Refining a minibinder against Hemolysin A

The surface that this binder covers on Hemolysin A, a protein from Mycoplasmatota, consists mostly of loops, with some helical stretches. It mixes hydrophobic side chains with serines, lysines and exposed backbone. The 69-residue binder meets it mainly through its third and fourth helices.

Target sequence: MKKTLKELIKQKYNLDDKTIDSLAMQGKIFVNNEKIFLSSFKFKEDCKIEINDKKNKYVSRGAYKLKKAIEEFNIQPEDKICLDIGSSTGGFVQVLLEYKAKKVYALDSGTNQLDFSLRQNKNVFVYEKTNLKNITSEMFKEKIDLITCDVSFISLKNVFEICNRSFENGVKIMALIKPQFEASSKFVEPGGYVKEEHHEYIKNKIIRFANDNNFYLIKQIIKSPILGDKSKNIEYLSFFEKKEMRKNER

Starting binder: MSEVEKRVVEVYNSIDVDELLDSVEIDNFKNALFQIVAKQIYKDFPETSYEVLDDIIEEVLNELLLEGF

The two are predicted to dock like this:
């Protein structure tokens, strides 16, 4: 019995109709080693389908940032309650699910950006049109174990402040440090580039913001595997834990 | 709120932020916004040092961006 290529891909891949049509038109879908440009063509169910674009394994290339952080920092999302701040299309959400997180809260100030397949996942709970500033602990049915954060424009200072007042001791944050959004404007060159010579100061500043809000570095900060898209900035992965600082400890 | 801080907010509110986002690369947006605001603030407060004004502009813009994003 023959089915359309679109139907066969949906049985095997978590892709929507528009994405399938786009991949076919780009010549990235192969059936029995032949390039197929029309997803409406019919094939036997036992045909060999290959999608030749490893860049589309995840809904976002940003997923590889969290994947490296999980490996290098030995993060354990399995059976954890996670909050992803700035989810966008859901690259981090997808990785957390891959690593068997029990539940993922996906927070975004925008609307309808989270990929449809992730939005329909029973373990994903979406807070759209929700400004980070306005979150409260009552929005989450469970204690949050792990926070992931890849935000644009706003400073991690604000992220640490809000998370400190909203979540209990022991919560951990994996956060992107993006020099183009943390540096003083005098150090930001055309296109958003920040010379690497300023990056140590920026990383130390972020550590101070964290410490002022009871978050302490767990592992040494490492380079992200992905540069800033147009700016080419080196970005960094960081991992902190909330602890109550004793007033007399220095 | 200081006079400079109030003026930064006024200038920011006069900017079409959505149009600016469409006209610049995402990694340059925050700096582009800073430069637009700073140009007006330097004119409005010519007797205050750029260092002091820049610090105020950056602090206020960080809070405004948090509210918008």
């Amino acid at each position: 019995m023959k089915k359309t290529l679109k139907e066969l891909i949906k049985q095997k891949y978590n892709l929507d109709d528009k994405t399938i049509d786009s991949l076919a038109m780009q010549g990235k879908i192969f059936v029995n080693n032949e390039k197929i440009f029309l997803s409406s063509f019919k094939f036997k169910e036992d045909c060999k389908i290959e999608i030749n674009d490893k860049k589309n394994k995840y809904v976002s290339r940003g997923a590889y940032k969290l994947k490296k952080a999980i490996e290098e920092f030995n993060i354990q999302p399995e059976d954890k309650i996670c909050l992803d701040i700035g989810s966008s299309t859901g690259g981090f959400v997808q990785v957390l699910l891959e690593y068997k997180a029990k539940k993922v809260y996906a927070l975004d100030s925008g609307t309808n950006q989270l990929d449809f397949s992730l939005r329909q996942n029973k373990n994903v709970f979406v807070y759209e049109k929700t400004n980070l500033k306005n979150i409260t602990s009552e929005m989450f049915k469970e204690k949050i174990d792990l926070i992931t954060c890849d935000v644009s424009f706003i400073s991690l200072k604000n992220v640490f402040e809000i998370c400190n007042r909203s979540f209990e001791n022991g919560v951990k944050i994996m956060a992107l440090i993006k020099p183009q959004f943390e540096a003083s404007s005098k150090f930001v060159e055309p296109g958003g580039y920040v010379k690497e010579e300023h990056h140590e100061y920026i990383k130390n500043k972020i550590i101070r913001f964290a410490n002022d809000n009871n978050f302490y570095l767990i592992k040494q900060i490492i380079k992200s595997p992905i540069l800033g898209d147009k700016s080419k900035n080196i970005e960094y992965l960081s991992f902190f834990e909330k602890k109550e600082m004793r007033k007399n400890e220095r | 709120m200081s006079e400079v801080e109030k003026r930064v907010v006024e200038v920011y509110n006069s900017i079409d932020v959505d149009e600016l986002l469409d006209s610049v690369e995402i990694d340059n947006f925050k700096n582009a916004l800073f430069q637009i605001v700073a140009k007006q603030i330097y004119k409005d407060f010519p007797e205050t040092s750029y260092e002091v004004l820049d610090d105020i502009i950056e602090e206020v813009l960080n809070e405004l961006l948090l509210e918008g994003f």

All structures and binding outcomes here are computed, and none has been measured. Each candidate makes one swap in the current lead, the best design so far, and is compared with it.

The first candidate carries D27Y in helix 3, where the binder's Asp27 hydrogen-bonds to the target's Gln180 and Ser231. The predicted effect on binding is strongly detrimental. No reliable pose emerges, perhaps because a bulky ring cannot replace a small carboxylate among these polar partners.

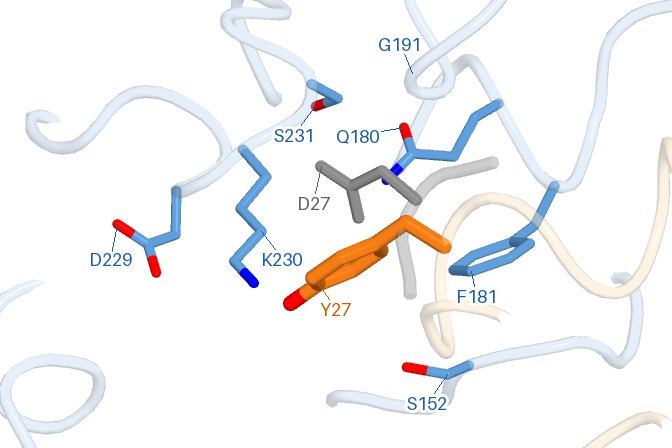
D27Y is shown with the old side chain in gray, the new one in orange, and target residues, including Gln180 and Ser231, in blue. These views use one predicted model apiece and draw its polar contacts as dashes; the text counts only contacts that most of the models share.

In helix 4, L66W replaces a leucine that rests against the target's Lys133, Ile154, Asn158 and Ile162 and bonds through its backbone to Asn131. This swap is predicted to impair binding. The binder's placement becomes uncertain, and tryptophan may be too broad for the space.

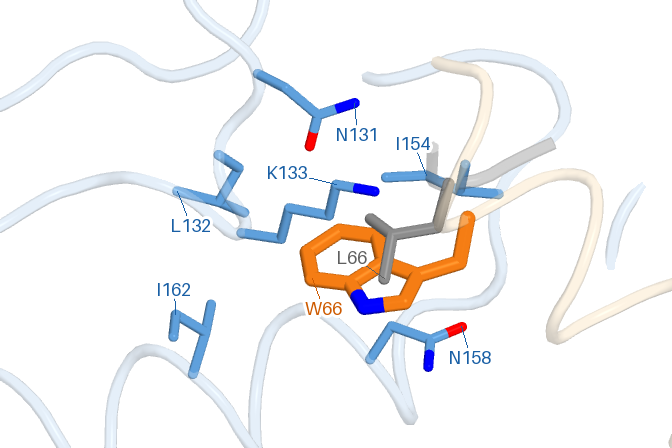
L66W is shown with target Lys133, Ile154, Asn158 and Ile162.

D27E lengthens the binder's Asp27, the partner of target Gln180 and Ser231, by one methylene group. The variant is modelled as sharply affinity-lowering, with no dependable pose. Since the charge is unchanged, the exact reach of the carboxylate probably matters.

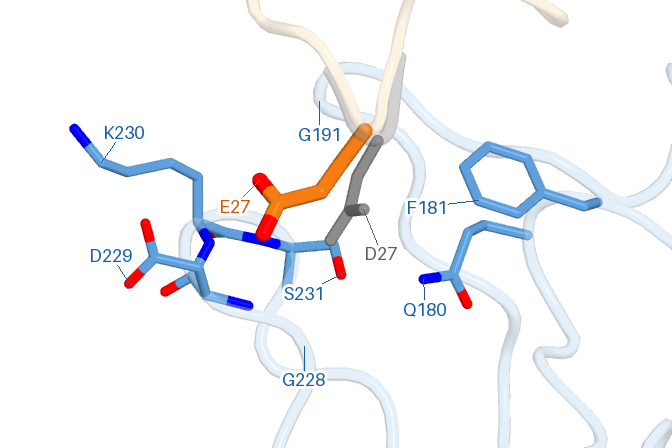
D27E is overlaid on the earlier design's pose, near target Gln180 and Ser231.

E63H replaces a helix 4 glutamate that hydrogen-bonds to the target's Asn158 and lies near its similarly charged Glu161. This binder is predicted to underperform the current lead. Histidine only grazes Asn158, so the lost bond may outweigh any relief from repulsion.

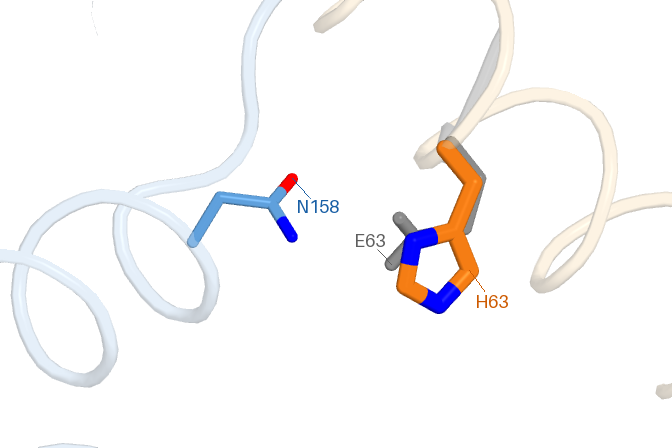
E63H is shown beside target Asn158.

D27R puts a long, positive side chain where the binder's aspartate bonds to target Gln180 and Ser231. The modelled interface is far less stable, and its geometry is unresolved. Together with tyrosine and glutamate, arginine suggests that this site has little tolerance for anything larger than aspartate.

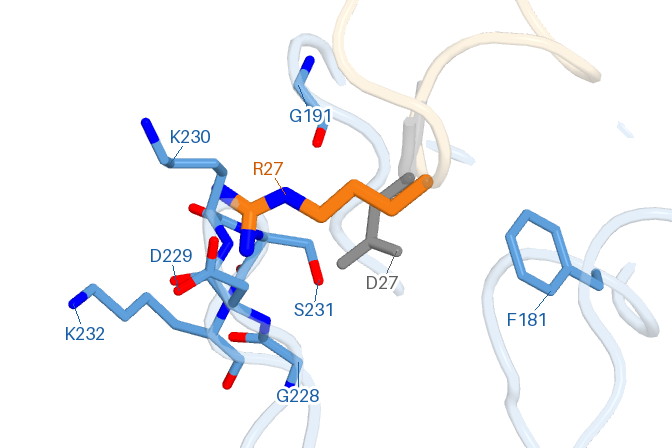
D27R is overlaid on the earlier design's pose, near target Asp229, Lys230 and Ser231.

F29W enlarges the helix 3 ring that leans on the target's Phe153. The computed verdict is that it strongly destabilizes binding. The complex cannot be modelled with confidence, but the result suggests that ring shape matters here and aromatic character alone is insufficient.

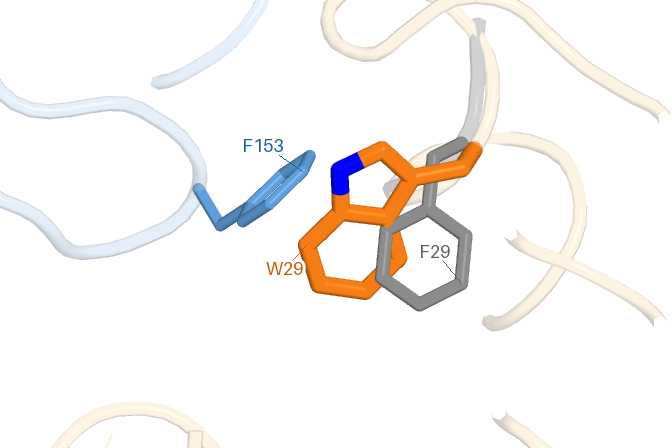
F29W is overlaid on the earlier design's pose, beside target Phe153.

E58D shortens a helix 4 glutamate that hydrogen-bonds to the backbone of target Ser185. Its predicted effect on binding is favorable, and this candidate becomes the current lead. Asp58 keeps that bond, adds one to the serine's side chain and nestles against it, so the shorter reach seems to position the carboxylate better. Elsewhere, the binder's Asp27 and Asn28 gain bonds to the target backbone at Asp229 and Gly191, respectively. Binder Lys30 loses its bond to the backbone of target Phe153, and binder Leu66 parts from target Ile162.

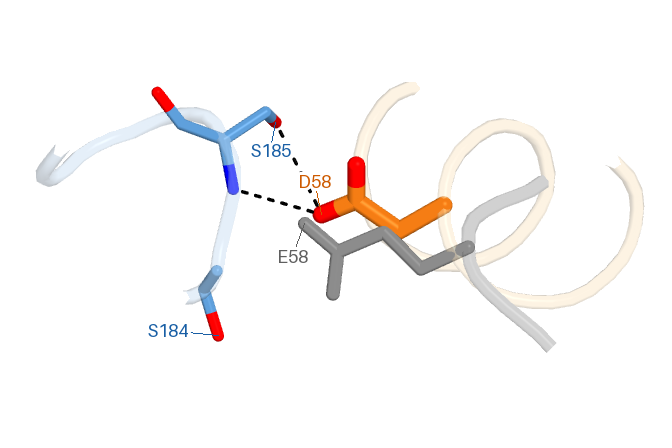
E58D is shown with target Ser184 and Ser185.

With Asp58 in place, F69I changes the binder's terminal residue, which touches target Phe153 and bonds through its backbone to target Ser109. The swap is expected to weaken binding. Isoleucine still reaches Phe153, but the Ser109 bond disappears. The flat ring may help hold the chain end in position.

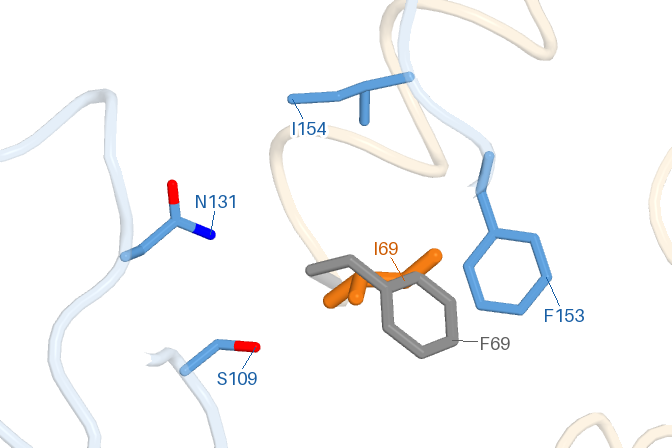
F69I is shown with target Ser109 and Phe153.

N31S shrinks a helix 3 asparagine that lies against the target's Val188. The variant is predicted to lower affinity greatly. Serine still touches Val188, while contacts shift elsewhere: binder Asp27, for example, trades its bond to the target backbone at Asp229 for one at Ser231. These changes do not readily explain so large a loss.

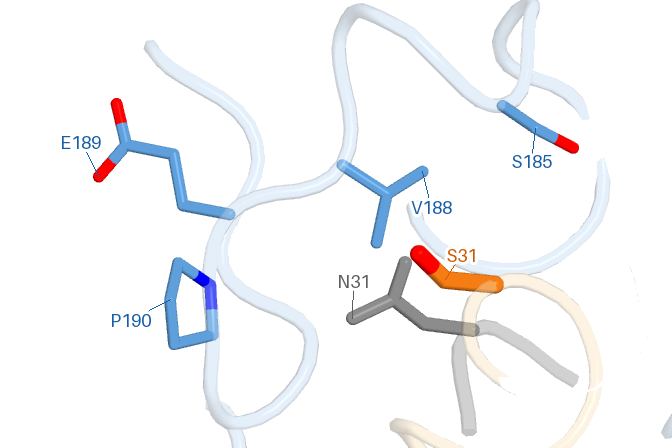
N31S is shown with target Val188, Glu189 and Pro190.

E67L replaces a helix 4 glutamate that forms a salt bridge with target Lys133 and bonds through its backbone to target Asn131. In the prediction, this binder falls behind the current lead. Leucine retains the backbone bond and still lies along Lys133, which points to the missing charge pair as the likely cost.

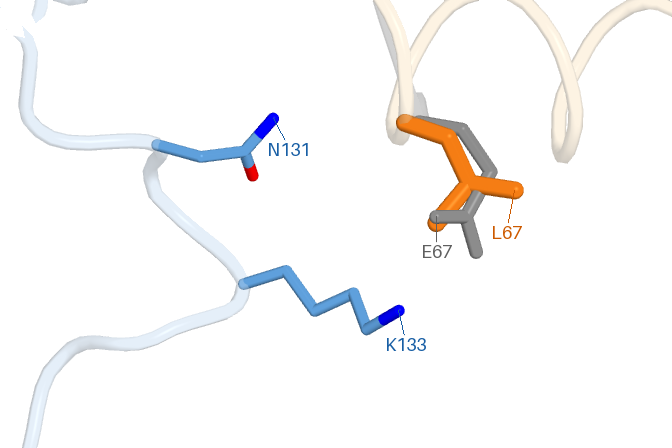
E67L is shown with target Asn131 and Lys133.

N31H puts a polar ring in place of the binder's asparagine beside target Val188. The computed interface is about as stable as before, and the current lead keeps Asn31. Histidine holds the Val188 contact, bonds to that residue's backbone and reaches target Glu189. Extra contacts need not bring a gain, possibly because burying polar groups also costs them their bonds to water.

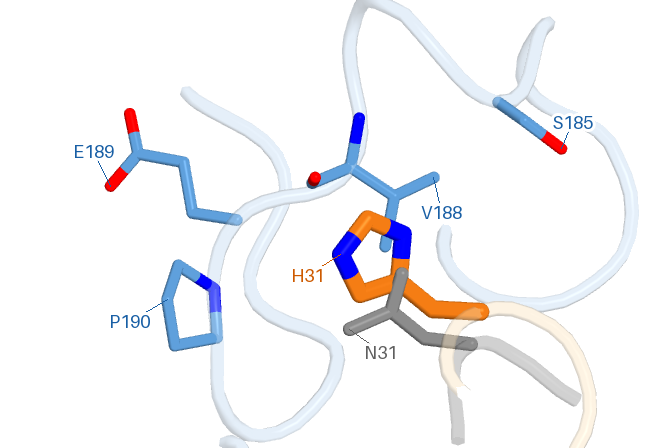
N31H is shown with target Val188 and Glu189.

K30L replaces a helix 3 lysine that lies against target Phe181 and hydrogen-bonds to its backbone. The prediction marks this swap as severely destabilizing for binding, and it yields no trustworthy pose. Leucine can supply hydrophobic contact, but it lacks the amino group that probably anchors lysine to the target backbone.

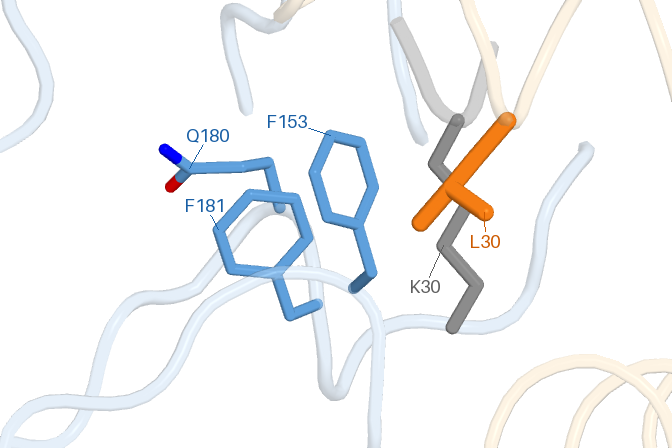
K30L is shown with target Phe153, Gln180 and Phe181.

L66F alters the binder's Leu66, which in the current lead touches target Ile154 and Asn158 and bonds through its backbone to Asn131. The modelled effect on binding is unfavorable. Phenylalanine keeps these contacts and adds target Lys133 and Ile162, so the contacts alone do not explain the loss. As with tryptophan, a rigid ring may fit less comfortably than leucine.

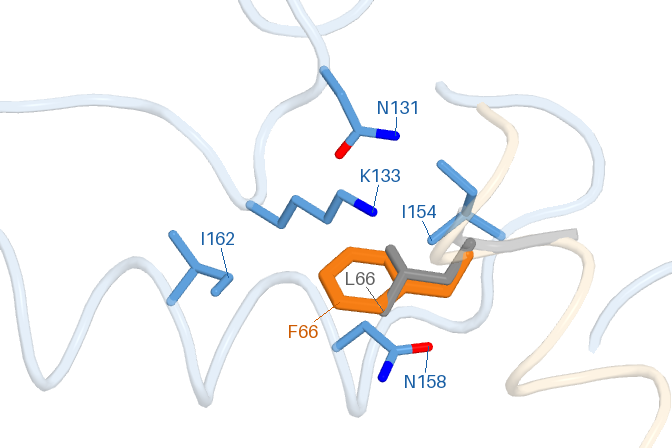
L66F is shown with target Lys133, Ile154, Asn158 and Ile162.

E67R reverses the charge of the binder glutamate paired with target Lys133. This swap is predicted to impair binding severely, leaving the bound arrangement uncertain. Leucine only removes the attraction, whereas arginine also sets one positive charge beside another, which could explain the heavier penalty.

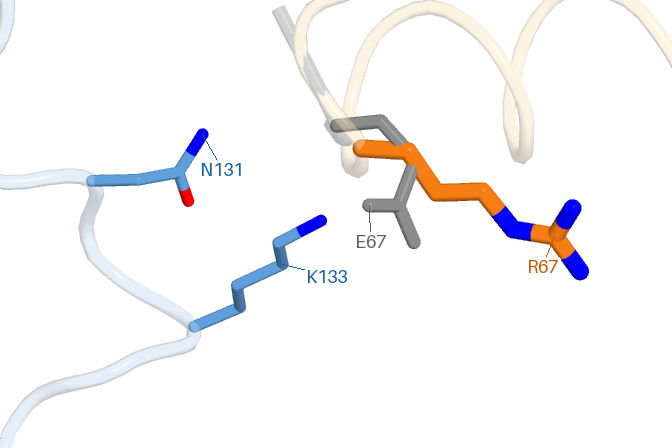
E67R is shown with target Asn131 and Lys133.

F69N puts a small amide at the binder's end, where phenylalanine contacts target Phe153 and Ser109. The variant is computed to be affinity-lowering. Asparagine merely brushes these residues and their neighbors. Taken with the isoleucine result, this suggests that the terminus needs a sizeable ring to settle against the target.

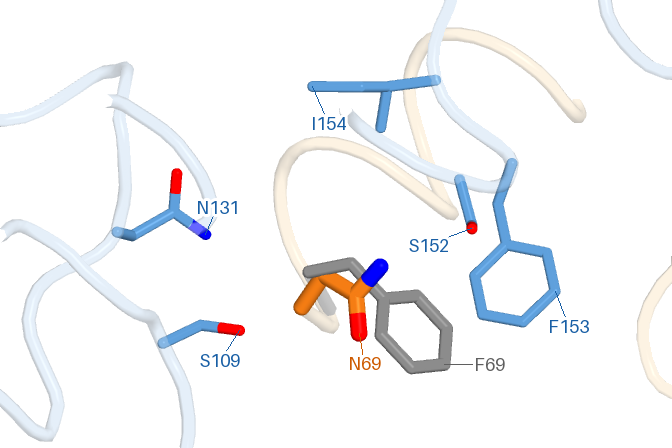
F69N is shown with target Ser109, Asn131 and Phe153.

D58L replaces the binder aspartate that bonds to both the backbone and side chain of target Ser185. The resulting binder is expected to fall far short of the current lead. No convincing pose is found, plausibly because leucine, though similar in shape, cannot accept hydrogen bonds with its side chain.

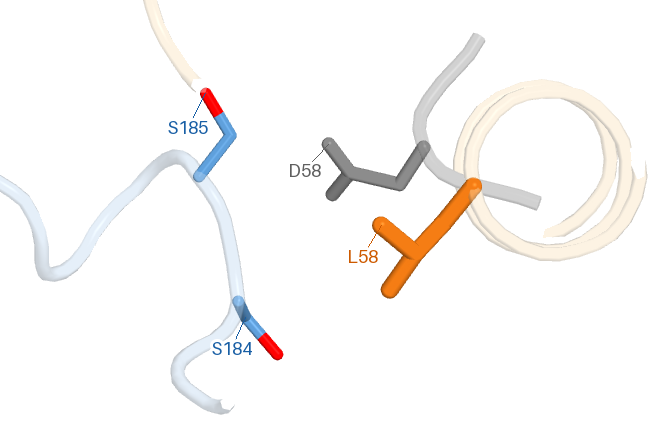
D58L is shown with target Ser184 and Ser185.

N62E changes a helix 4 asparagine that has no consistent contact with the target. The predicted interface is more stable, so Glu62 joins Asp58 in the current lead. The glutamate lies against target Ile154 and Ser155, bonding to the Ser155 backbone and to Asn158. Its extra length probably spans a gap that asparagine cannot. Binder Lys30 also regains its contact with target Phe153 and its bond to that residue's backbone.

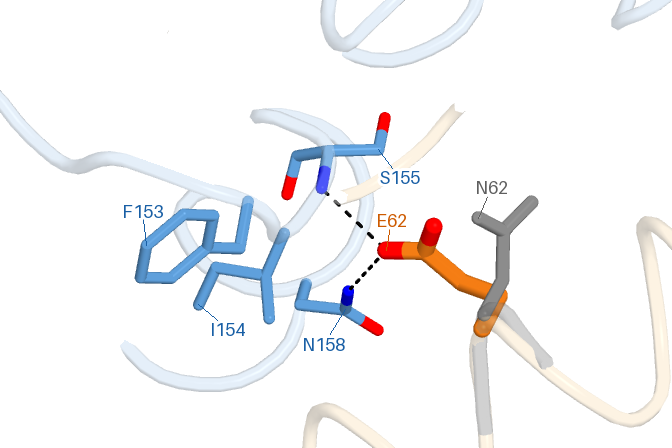
N62E is shown with target Ile154, Ser155 and Asn158.

I26H replaces a helix 3 isoleucine that rests on target Phe153. The computed verdict is stabilizing for binding, and the swap is kept. Histidine preserves that contact, reaches target Phe181 and hydrogen-bonds to target Ser152. A polar ring seems well suited to a spot where aromatic side chains adjoin a hydroxyl. Nearby, binder Glu25 gains a salt bridge with target Lys230.

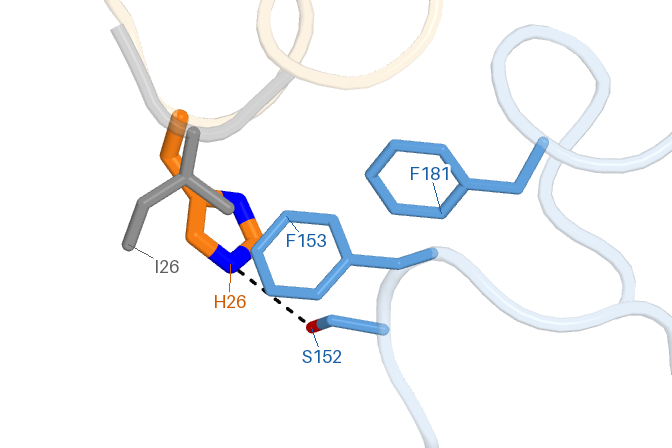
I26H is shown with target Ser152, Phe153 and Phe181.

The best design overall combines E58D, N62E and I26H. It is predicted to bind far better than the starting binder, and its interface is modelled with confidence.

Final binder: MSEVEKRVVEVYNSIDVDELLDSVEHDNFKNALFQIVAKQIYKDFPETSYEVLDDIIDEVLEELLLEGF

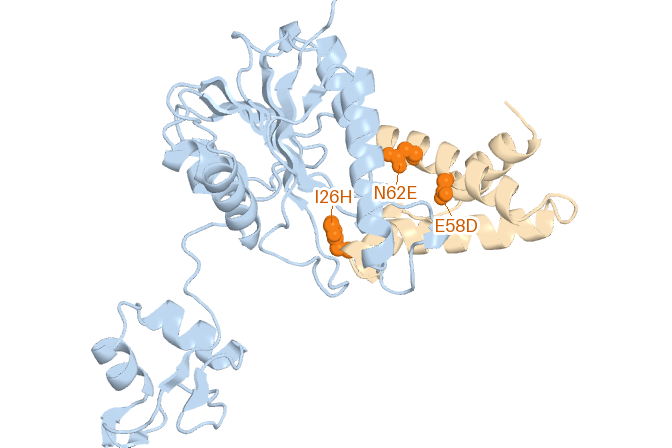
The final complex shows the target in pale blue and the binder in pale orange, with binder His26, Asp58 and Glu62 as orange spheres.

The predictions favor a binder that surrounds the target's Phe153, here with Leu21, His26, Phe29, Lys30 and Phe69. Among the residues tried, they prefer phenylalanine at binder positions 29 and 69, a ring able to hydrogen-bond at 26, and a lysine that reaches the target backbone at 30. Leucine suits position 66 better than an aromatic ring does.

Around that cluster, they favor acidic side chains matched in length to their partners. Short aspartates suit position 27, facing target Gln180 and Ser231, and position 58, facing target Ser185. Longer glutamates suit position 62, facing target Ser155 and Asn158, and position 67, facing target Lys133. Position 31 accepts asparagine or histidine. The swaps to avoid, by these predictions, are larger side chains at 27, 29 or 66, serine at 31, histidine at 63, smaller residues at 69, leucine in place of the polar anchors at 30, 58 or 67, and a positive charge opposite the target's Lys133.